# Mutating a nanobody against a PriB/PriC domain protein

The starting design is a 126-residue nanobody that sits against helices and a strand of its target, a primosomal replication protein PriB/PriC domain protein from Alteromonadales.

Target: MTKTQCQQMIDAYFQAELDVLDGKQTTINGKTMTTEDLAEIRAGRLEWERRINAFSRPQGGIKLASFN

Starting design: QVQLVESGGGLVQPGGSLRLSCVASGFTGDTFSSYFMGWFRQAPGKEREGLSRINGVPPSITSYSDSVKGRFTISRDNAKNTVYLQMNSLKPEDTAVYYCARPTYFSYSVSDVDYWGQGTQVTVSS

The two are predicted to dock like this:
């Protein structure tokens, strides 16, 4: 999973939220999403935002080079 | 180098069904799953319009324009580098050239498309 793929997933969830608000038919994993599912859609976007943040190297603590 | 080739168009009666396929080539490795894909159409005398779109990696996210929602279904098979459009309950106003596309963003905008297929004609007429 590349940083670009993570950004594209963030974009897809963002646009899915807009599509649901606009009344367009939007499906995630085969489930048709409605305005009652907006929190689930936002949670998906936040999950991918966490994944993309993992591409930033940690700055805390001592890293043991032997693991890498 | 990326090439998109549509097939499955033709003449069909109102209420009928067609399934369009689009085979992508010119990728190396498993890069097809890294791309958004979409279907657009252009009816005579009208602007090209976005119909449906699908993301590349799981979970699958799909959306449909108001003109086709409930009737058309987009899907993809990443192992075959192929995207599909199942078209049901076809109407005369669905008559158009249908285009497979690789958009740069998950949008319906023609300006956000990197690559277009050559198009396949769908004609819905009694």
């Amino acid at each position: 999973m590349t940083k670009t793929q993570c950004q594209q997933m963030i974009d897809a969830y963002f646009q899915a939220e807009l599509d649901v608000l606009d009344g367009k038919q939007t499906t995630i994993n085969g489930k048709t999403m409605t305005t009652e599912d907006l929190a689930e859609i936002r949670a998906g976007r936040l999950e991918w935002e966490r994944r993309i943040n993992a591409f930033s190297r940690p700055q805390g603590g001592i890293k043991l080079a032997s693991f890498n | 180098q990326v090439q998109l080739v549509e097939s499955g168009g033709g003449l069909v009666q109102p209420g009928g069904s067609l399934r369009l396929s689009c085979v992508a080539s010119g990728f190396t490795g498993d890069t097809f799953s890294s791309y958004f894909m979409g279907w657009f159409r252009q009816a005579p005398g009208k602007e090209r319009e976005g119909l449906s779109r699908i993301n590349g990696v799981p979970p699958s996210i799909t959306s449909y324009s108001d003109s086709v929602k409930g009737r058309f279904t987009i899907s993809r098979d990443n192992a075959k580098n192929t995207v599909y459009l199942q078209m049901n309950s076809l109407k005369p106003e669905d008559t158009a050239v249908y285009y497979c596309a690789r958009p740069t963003y998950f949008s319906y905008s023609v300006s956000d498309v990197d690559y277009w297929g050559q198009g396949t004609q769908v004609t819905v007429s009694s």

All structures and binding changes here come from a computational model, not from measurement. Numbering is sequential along each chain, not by an antibody scheme, and residues are the binder's unless marked as the target's.

S60, T62 and Y64 pair backbones with target N29, T27 and Q25. I61 rests against target A12, Y13 and I28, with F36 and F106 also meeting target A12, and R53 forms a salt bridge with target D19. Each trial mutates the best design so far and is compared with it.

## Trial 1

Do F36R and Y108M tend to improve or spoil binding?

Prediction: They spoil it badly and are dropped. F36 in CDR1 lies against target Q8 and A12, and Y108 in CDR3 against target K24. The variant has no reliable placement. Burying arginine's charge may be costly, but neither mutation is tested alone.

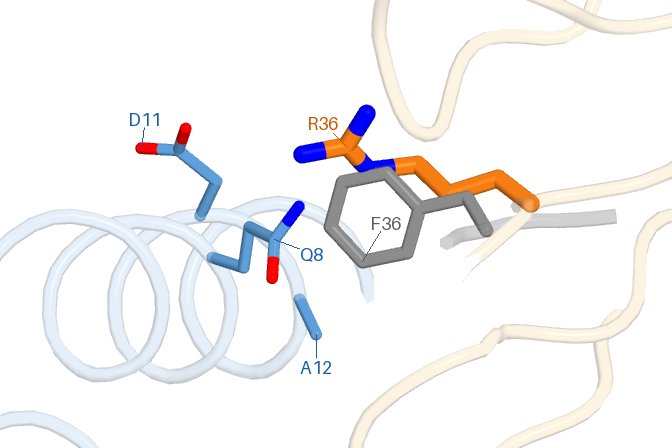
F36R beside target Q8, D11 and A12, with the old side chain gray, the new one orange and target residues blue. In every panel, a dashed line is a polar contact in that particular model; a bond that most other predictions lack is treated as absent in the text.

## Trial 2

Do S60T and Y108D make the association less stable?

Prediction: No, stability is about the same, and neither is kept. T60 in CDR2 retains the backbone pairing with target N29 and adds a hydrogen bond to it. D108 trades packing on target K24 for a salt bridge, and P59 reaches target Y13, all without net gain.

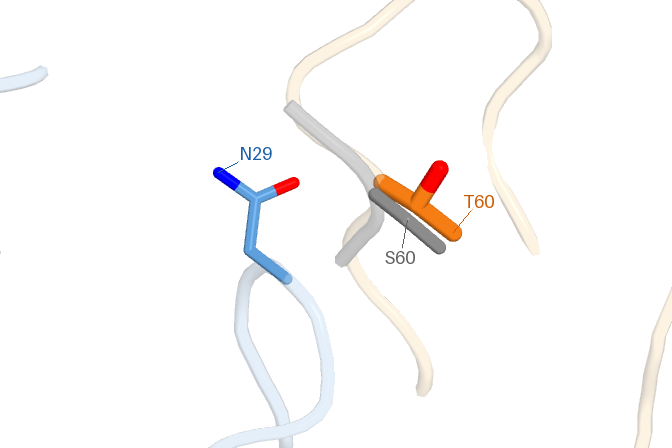
S60T beside target N29.

## Trial 3

Verdict on P59V with T62N?

Prediction: Strongly detrimental, so the starting design stays. These CDR2 positions normally touch target M9 and pair with target T27, but the variant's position is uncertain. Losing a rigid proline or a strand-friendly threonine may unsettle the pairing.

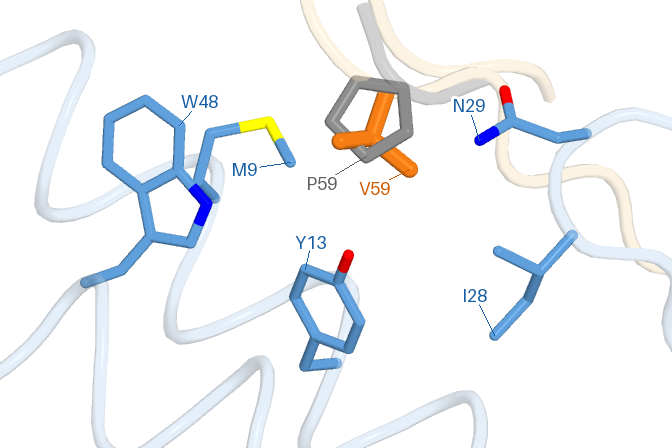
P59V among target M9, Y13, I28, N29 and W48.

## Trial 4

For binding, is P58D with I61L an upgrade or a downgrade?

Prediction: A large downgrade, and both are discarded. In CDR2, P58 only grazes target W48, while I61 covers the hydrophobic patch of target A12, Y13 and I28. No dependable complex emerges, perhaps because loop shape or hydrophobic fit suffers.

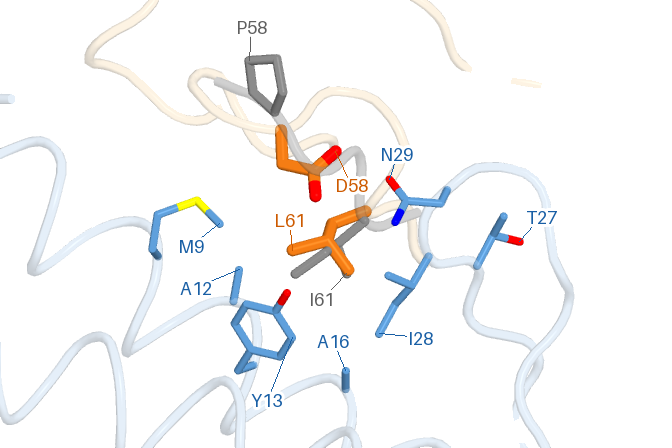
P58D and I61L, with target residues including M9, A12, Y13 and I28.

## Trial 5

Any binding benefit from R53Y with F106G?

Prediction: No benefit, no harm, and neither is adopted. Y53 in CDR2 replaces the salt bridge to target D19 with a hydrogen bond and lies against target Q15 and D19. G106 in CDR3 gives up target A12 and hardly reaches target Q15. The effects may cancel, or both may be small.

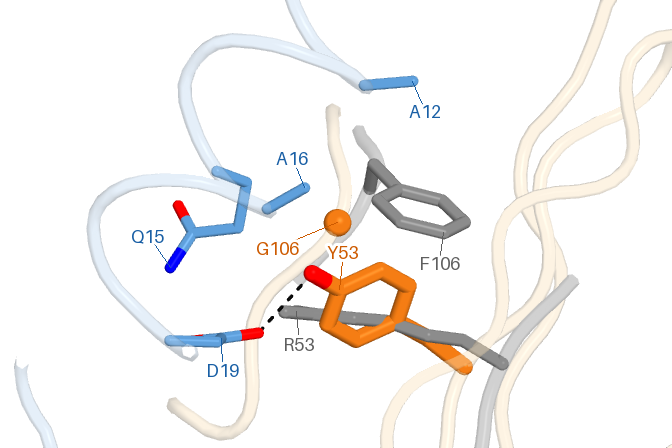
R53Y and F106G near target A12, Q15, A16 and D19.

## Trial 6

Would P58A with Y108L improve or spoil binding?

Prediction: The pair spoils it severely and is left behind. P58 only brushes target W48 and Y108 leans on target K24, yet the variant cannot be placed with confidence. Proline may matter here by shaping CDR2.

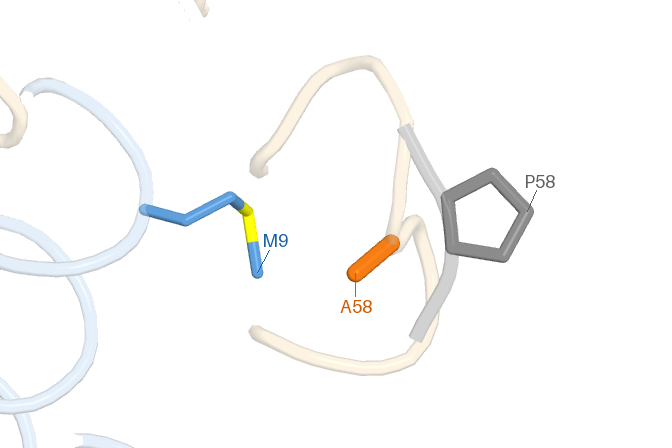
P58A near target M9, with the variant laid onto the earlier design's pose.

## Trial 7

Do I61L and F106D destabilize the association?

Prediction: Yes, greatly, so neither is retained. L61 still meets target A12, Y13 and I28, while D106 loses the ring's packing on target A12 and Q15. Glycine loses that too in trial 5 without net harm, so the cause may be charge near target A12, leucine's different branching, or both.

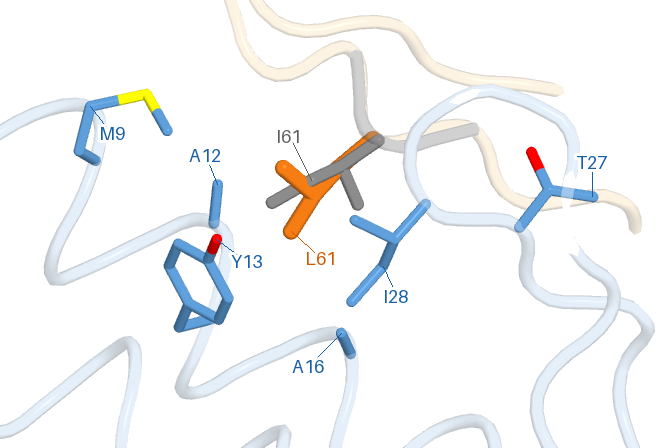
I61L among target residues including A12, Y13 and I28.

## Trial 8

What is the verdict on Y108L with V110E?

Prediction: Neutral, and the starting design stands. L108 lets go of target K24, and position 110, also in CDR3, has no lasting contact before or after. Tolerance of Y108L here points to P58A as the likelier problem in trial 6.

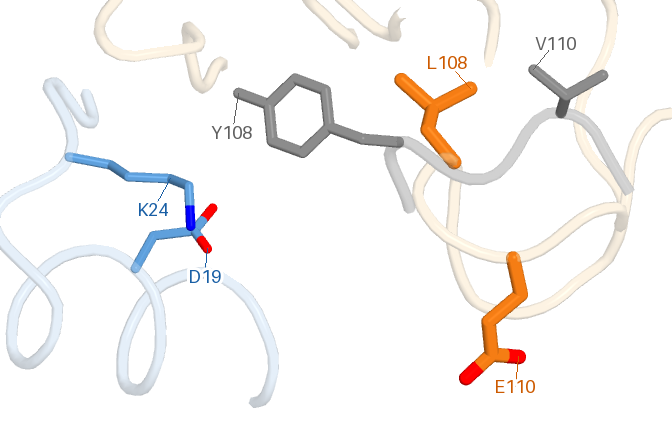
Y108L and V110E with target D19 and K24.

## Trial 9

Is S34N with Y108D a binding upgrade or downgrade?

Prediction: An upgrade, and both are carried forward. In CDR1, the longer N34 keeps serine's hydrogen bond to target Q5, adds a backbone hydrogen bond with target Q8 and touches target T4. D108 again forms a salt bridge with target K24. Since Y108D brings no gain alongside S60T, S34N may matter more, though it is never isolated.

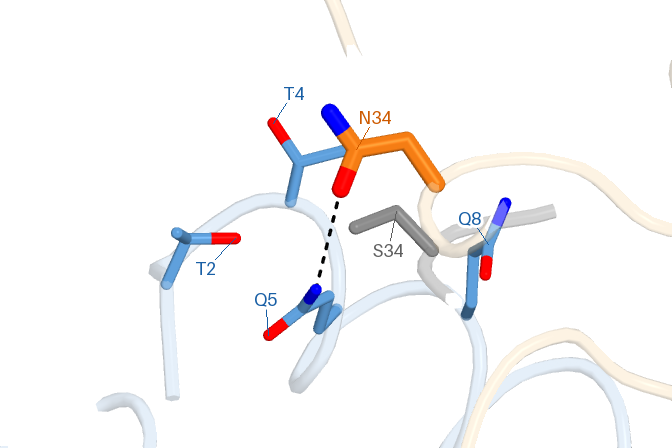
S34N near target T2, T4, Q5 and Q8.

## Trial 10

Does binding gain anything from T31I with F36L?

Prediction: Nothing. The pair is a liability and is dropped. Position 31 in CDR1 makes no consistent contact either way, while L36 loses the ring's contact with target Q8. Leucine may be too small, and a new hydrogen bond between S60 and target N29 does not compensate.

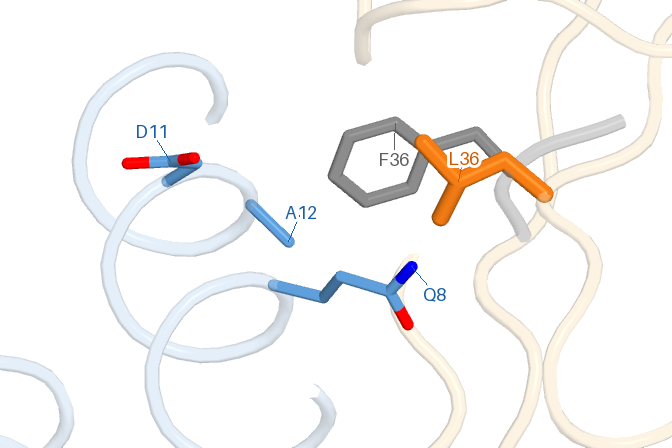
F36L beside target Q8, D11 and A12.

## Trial 11

Are G56H and F106L likely to improve or spoil binding?

Prediction: They improve it, and both join the best design so far. Where G56 in CDR2 merely skims target Q8, histidine lies against target Q5, Q8 and M9 and hydrogen-bonds to the backbone of target Q5. L106 preserves the packing on target A12 and Q15. N34 loses target T4, and V57 loses target M1 and Q5. Histidine may fill unused space, but the gain belongs to the pair.

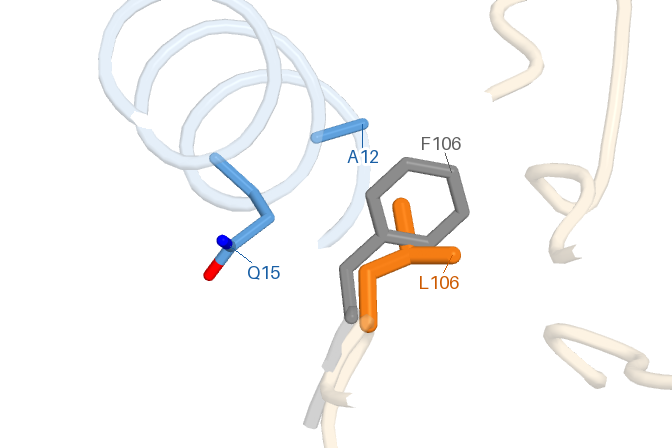
F106L beside target A12 and Q15.

## Trial 12

Is the association less stable with Y35T and S60N?

Prediction: Yes, much less, and both are rejected. Y35 in CDR1 scarcely meets target Q8, and S60 pairs with target N29 through its backbone. The variant has no trustworthy placement, which these contacts do not explain.

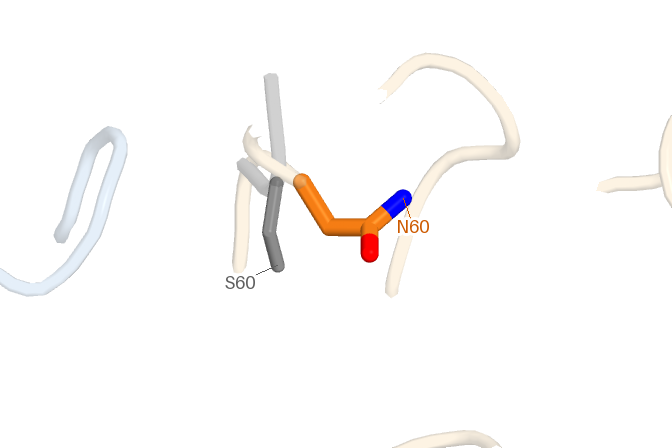
S60N, with the variant laid onto the earlier design's pose and no target residue close enough to draw.

## Trial 13

And the verdict on P59Y with S60Q?

Prediction: Highly detrimental, so neither stays. P59 rests on target M9, next to the pairing of S60 with target N29, and the variant finds no convincing position. As in trial 3, replacing proline may disturb the loop, although a second mutation is involved both times.

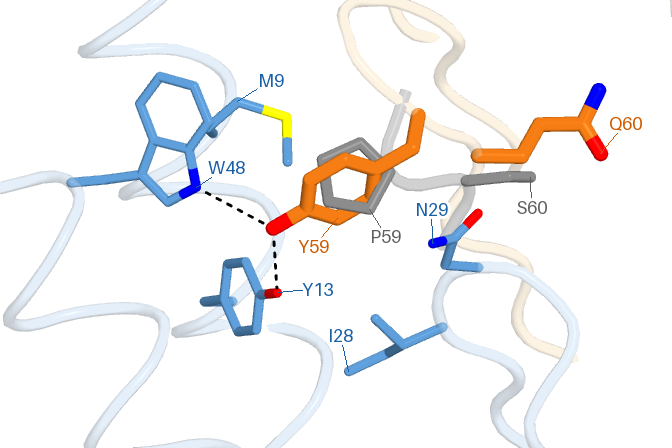
P59Y and S60Q among target M9, Y13, I28, N29 and W48.

## Trial 14

Do F36A and H56G upgrade or downgrade binding?

Prediction: They downgrade it sharply and are set aside. They remove the phenyl ring from target Q8 and the histidine from target Q5, Q8 and M9, leaving no reliable complex. Stripping both rings probably leaves too little against this helix.

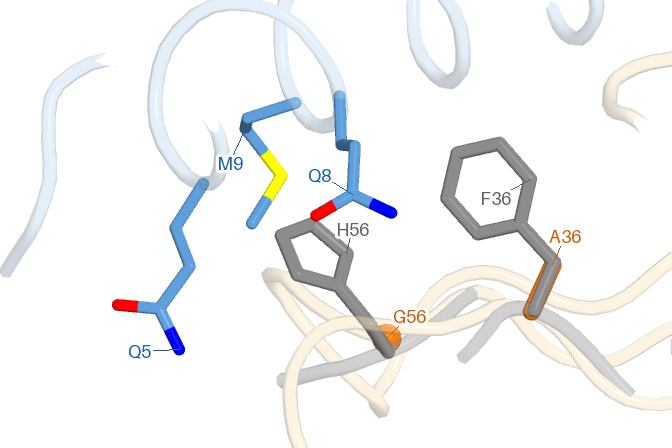
F36A and H56G with target Q5, Q8 and M9, the variant laid onto the earlier design's pose.

## Trial 15

Any benefit to binding from N34V with Y35V?

Prediction: None. They are a serious liability and are not kept. V34 retains the backbone hydrogen bond with target Q8 but loses the bond to target Q5, and V35 loses tyrosine's faint touch on target Q8. S33 and H56 also lose target Q5. New packing by V57 on target Q5 and M9, and by P59 on target N29, apparently cannot replace this polar network.

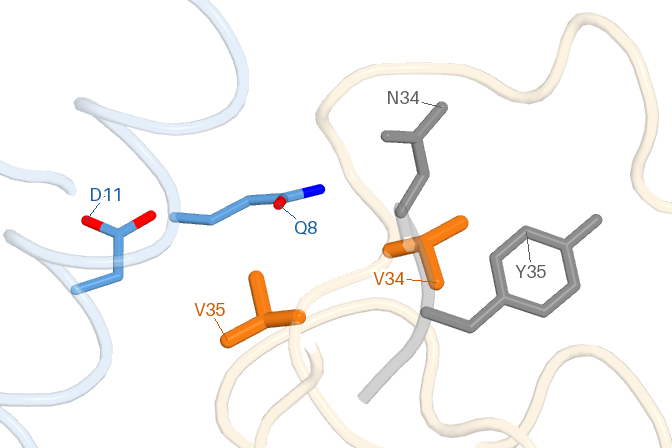
N34V and Y35V near target Q8 and D11, with the old binder laid onto the new pose.

## Trial 16

Should H56Y with S60N be expected to improve or spoil binding?

Prediction: The pair spoils it greatly and is discarded. H56 fits against target Q5, Q8 and M9 and S60 pairs with target N29, but the variant's contacts are uncertain. Tyrosine may be too bulky, or S60N, shared with trial 12, may be responsible.

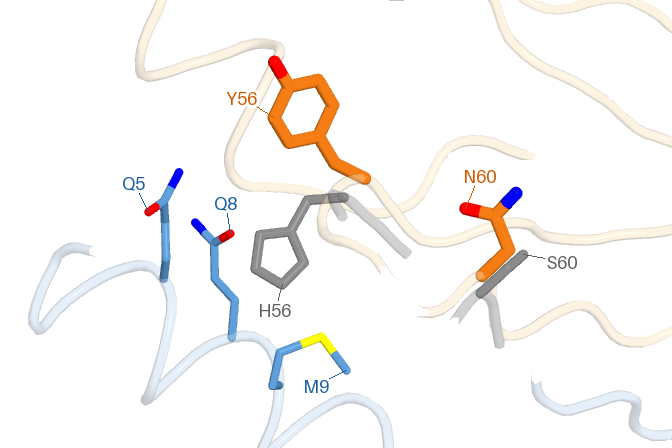
H56Y and S60N with target Q5, Q8 and M9.

## What does this target want from a binder?

The best design overall comes from trial 11 and carries S34N, G56H, F106L and Y108D. Its interface is confidently modelled, and it is predicted to bind far better than the start.

Final design: QVQLVESGGGLVQPGGSLRLSCVASGFTGDTFSNYFMGWFRQAPGKEREGLSRINHVPPSITSYSDSVKGRFTISRDNAKNTVYLQMNSLKPEDTAVYYCARPTYLSDSVSDVDYWGQGTQVTVSS

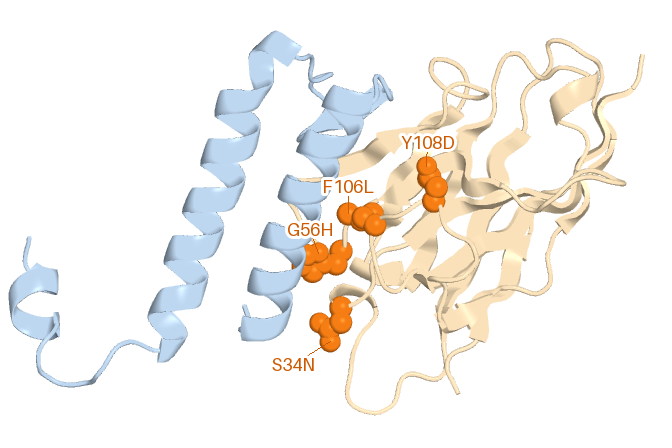
The final complex, with the target pale blue, the binder pale orange and side chains that differ from the start as orange spheres.

The predictions favor keeping the backbone pairing of S60, T62 and Y64 along target Q25 to N29, with hydrophobic I61 on target A12, Y13 and I28. Around target Q5 and Q8, they favor hydrogen-bonding side chains (S33, N34 and H56) beside an aromatic F36. Arginine or tyrosine at 53 can engage target D19, and leucine suffices at 106. D108 complements target K24, though that position seems tolerant.

They disfavor replacing P58 or P59, removing the ring at 36, and introducing valines at 34 and 35, asparagine or glutamine at 60, leucine at 61 or aspartate at 106. Each warning rests on paired mutations, so blame for any single one remains an inference.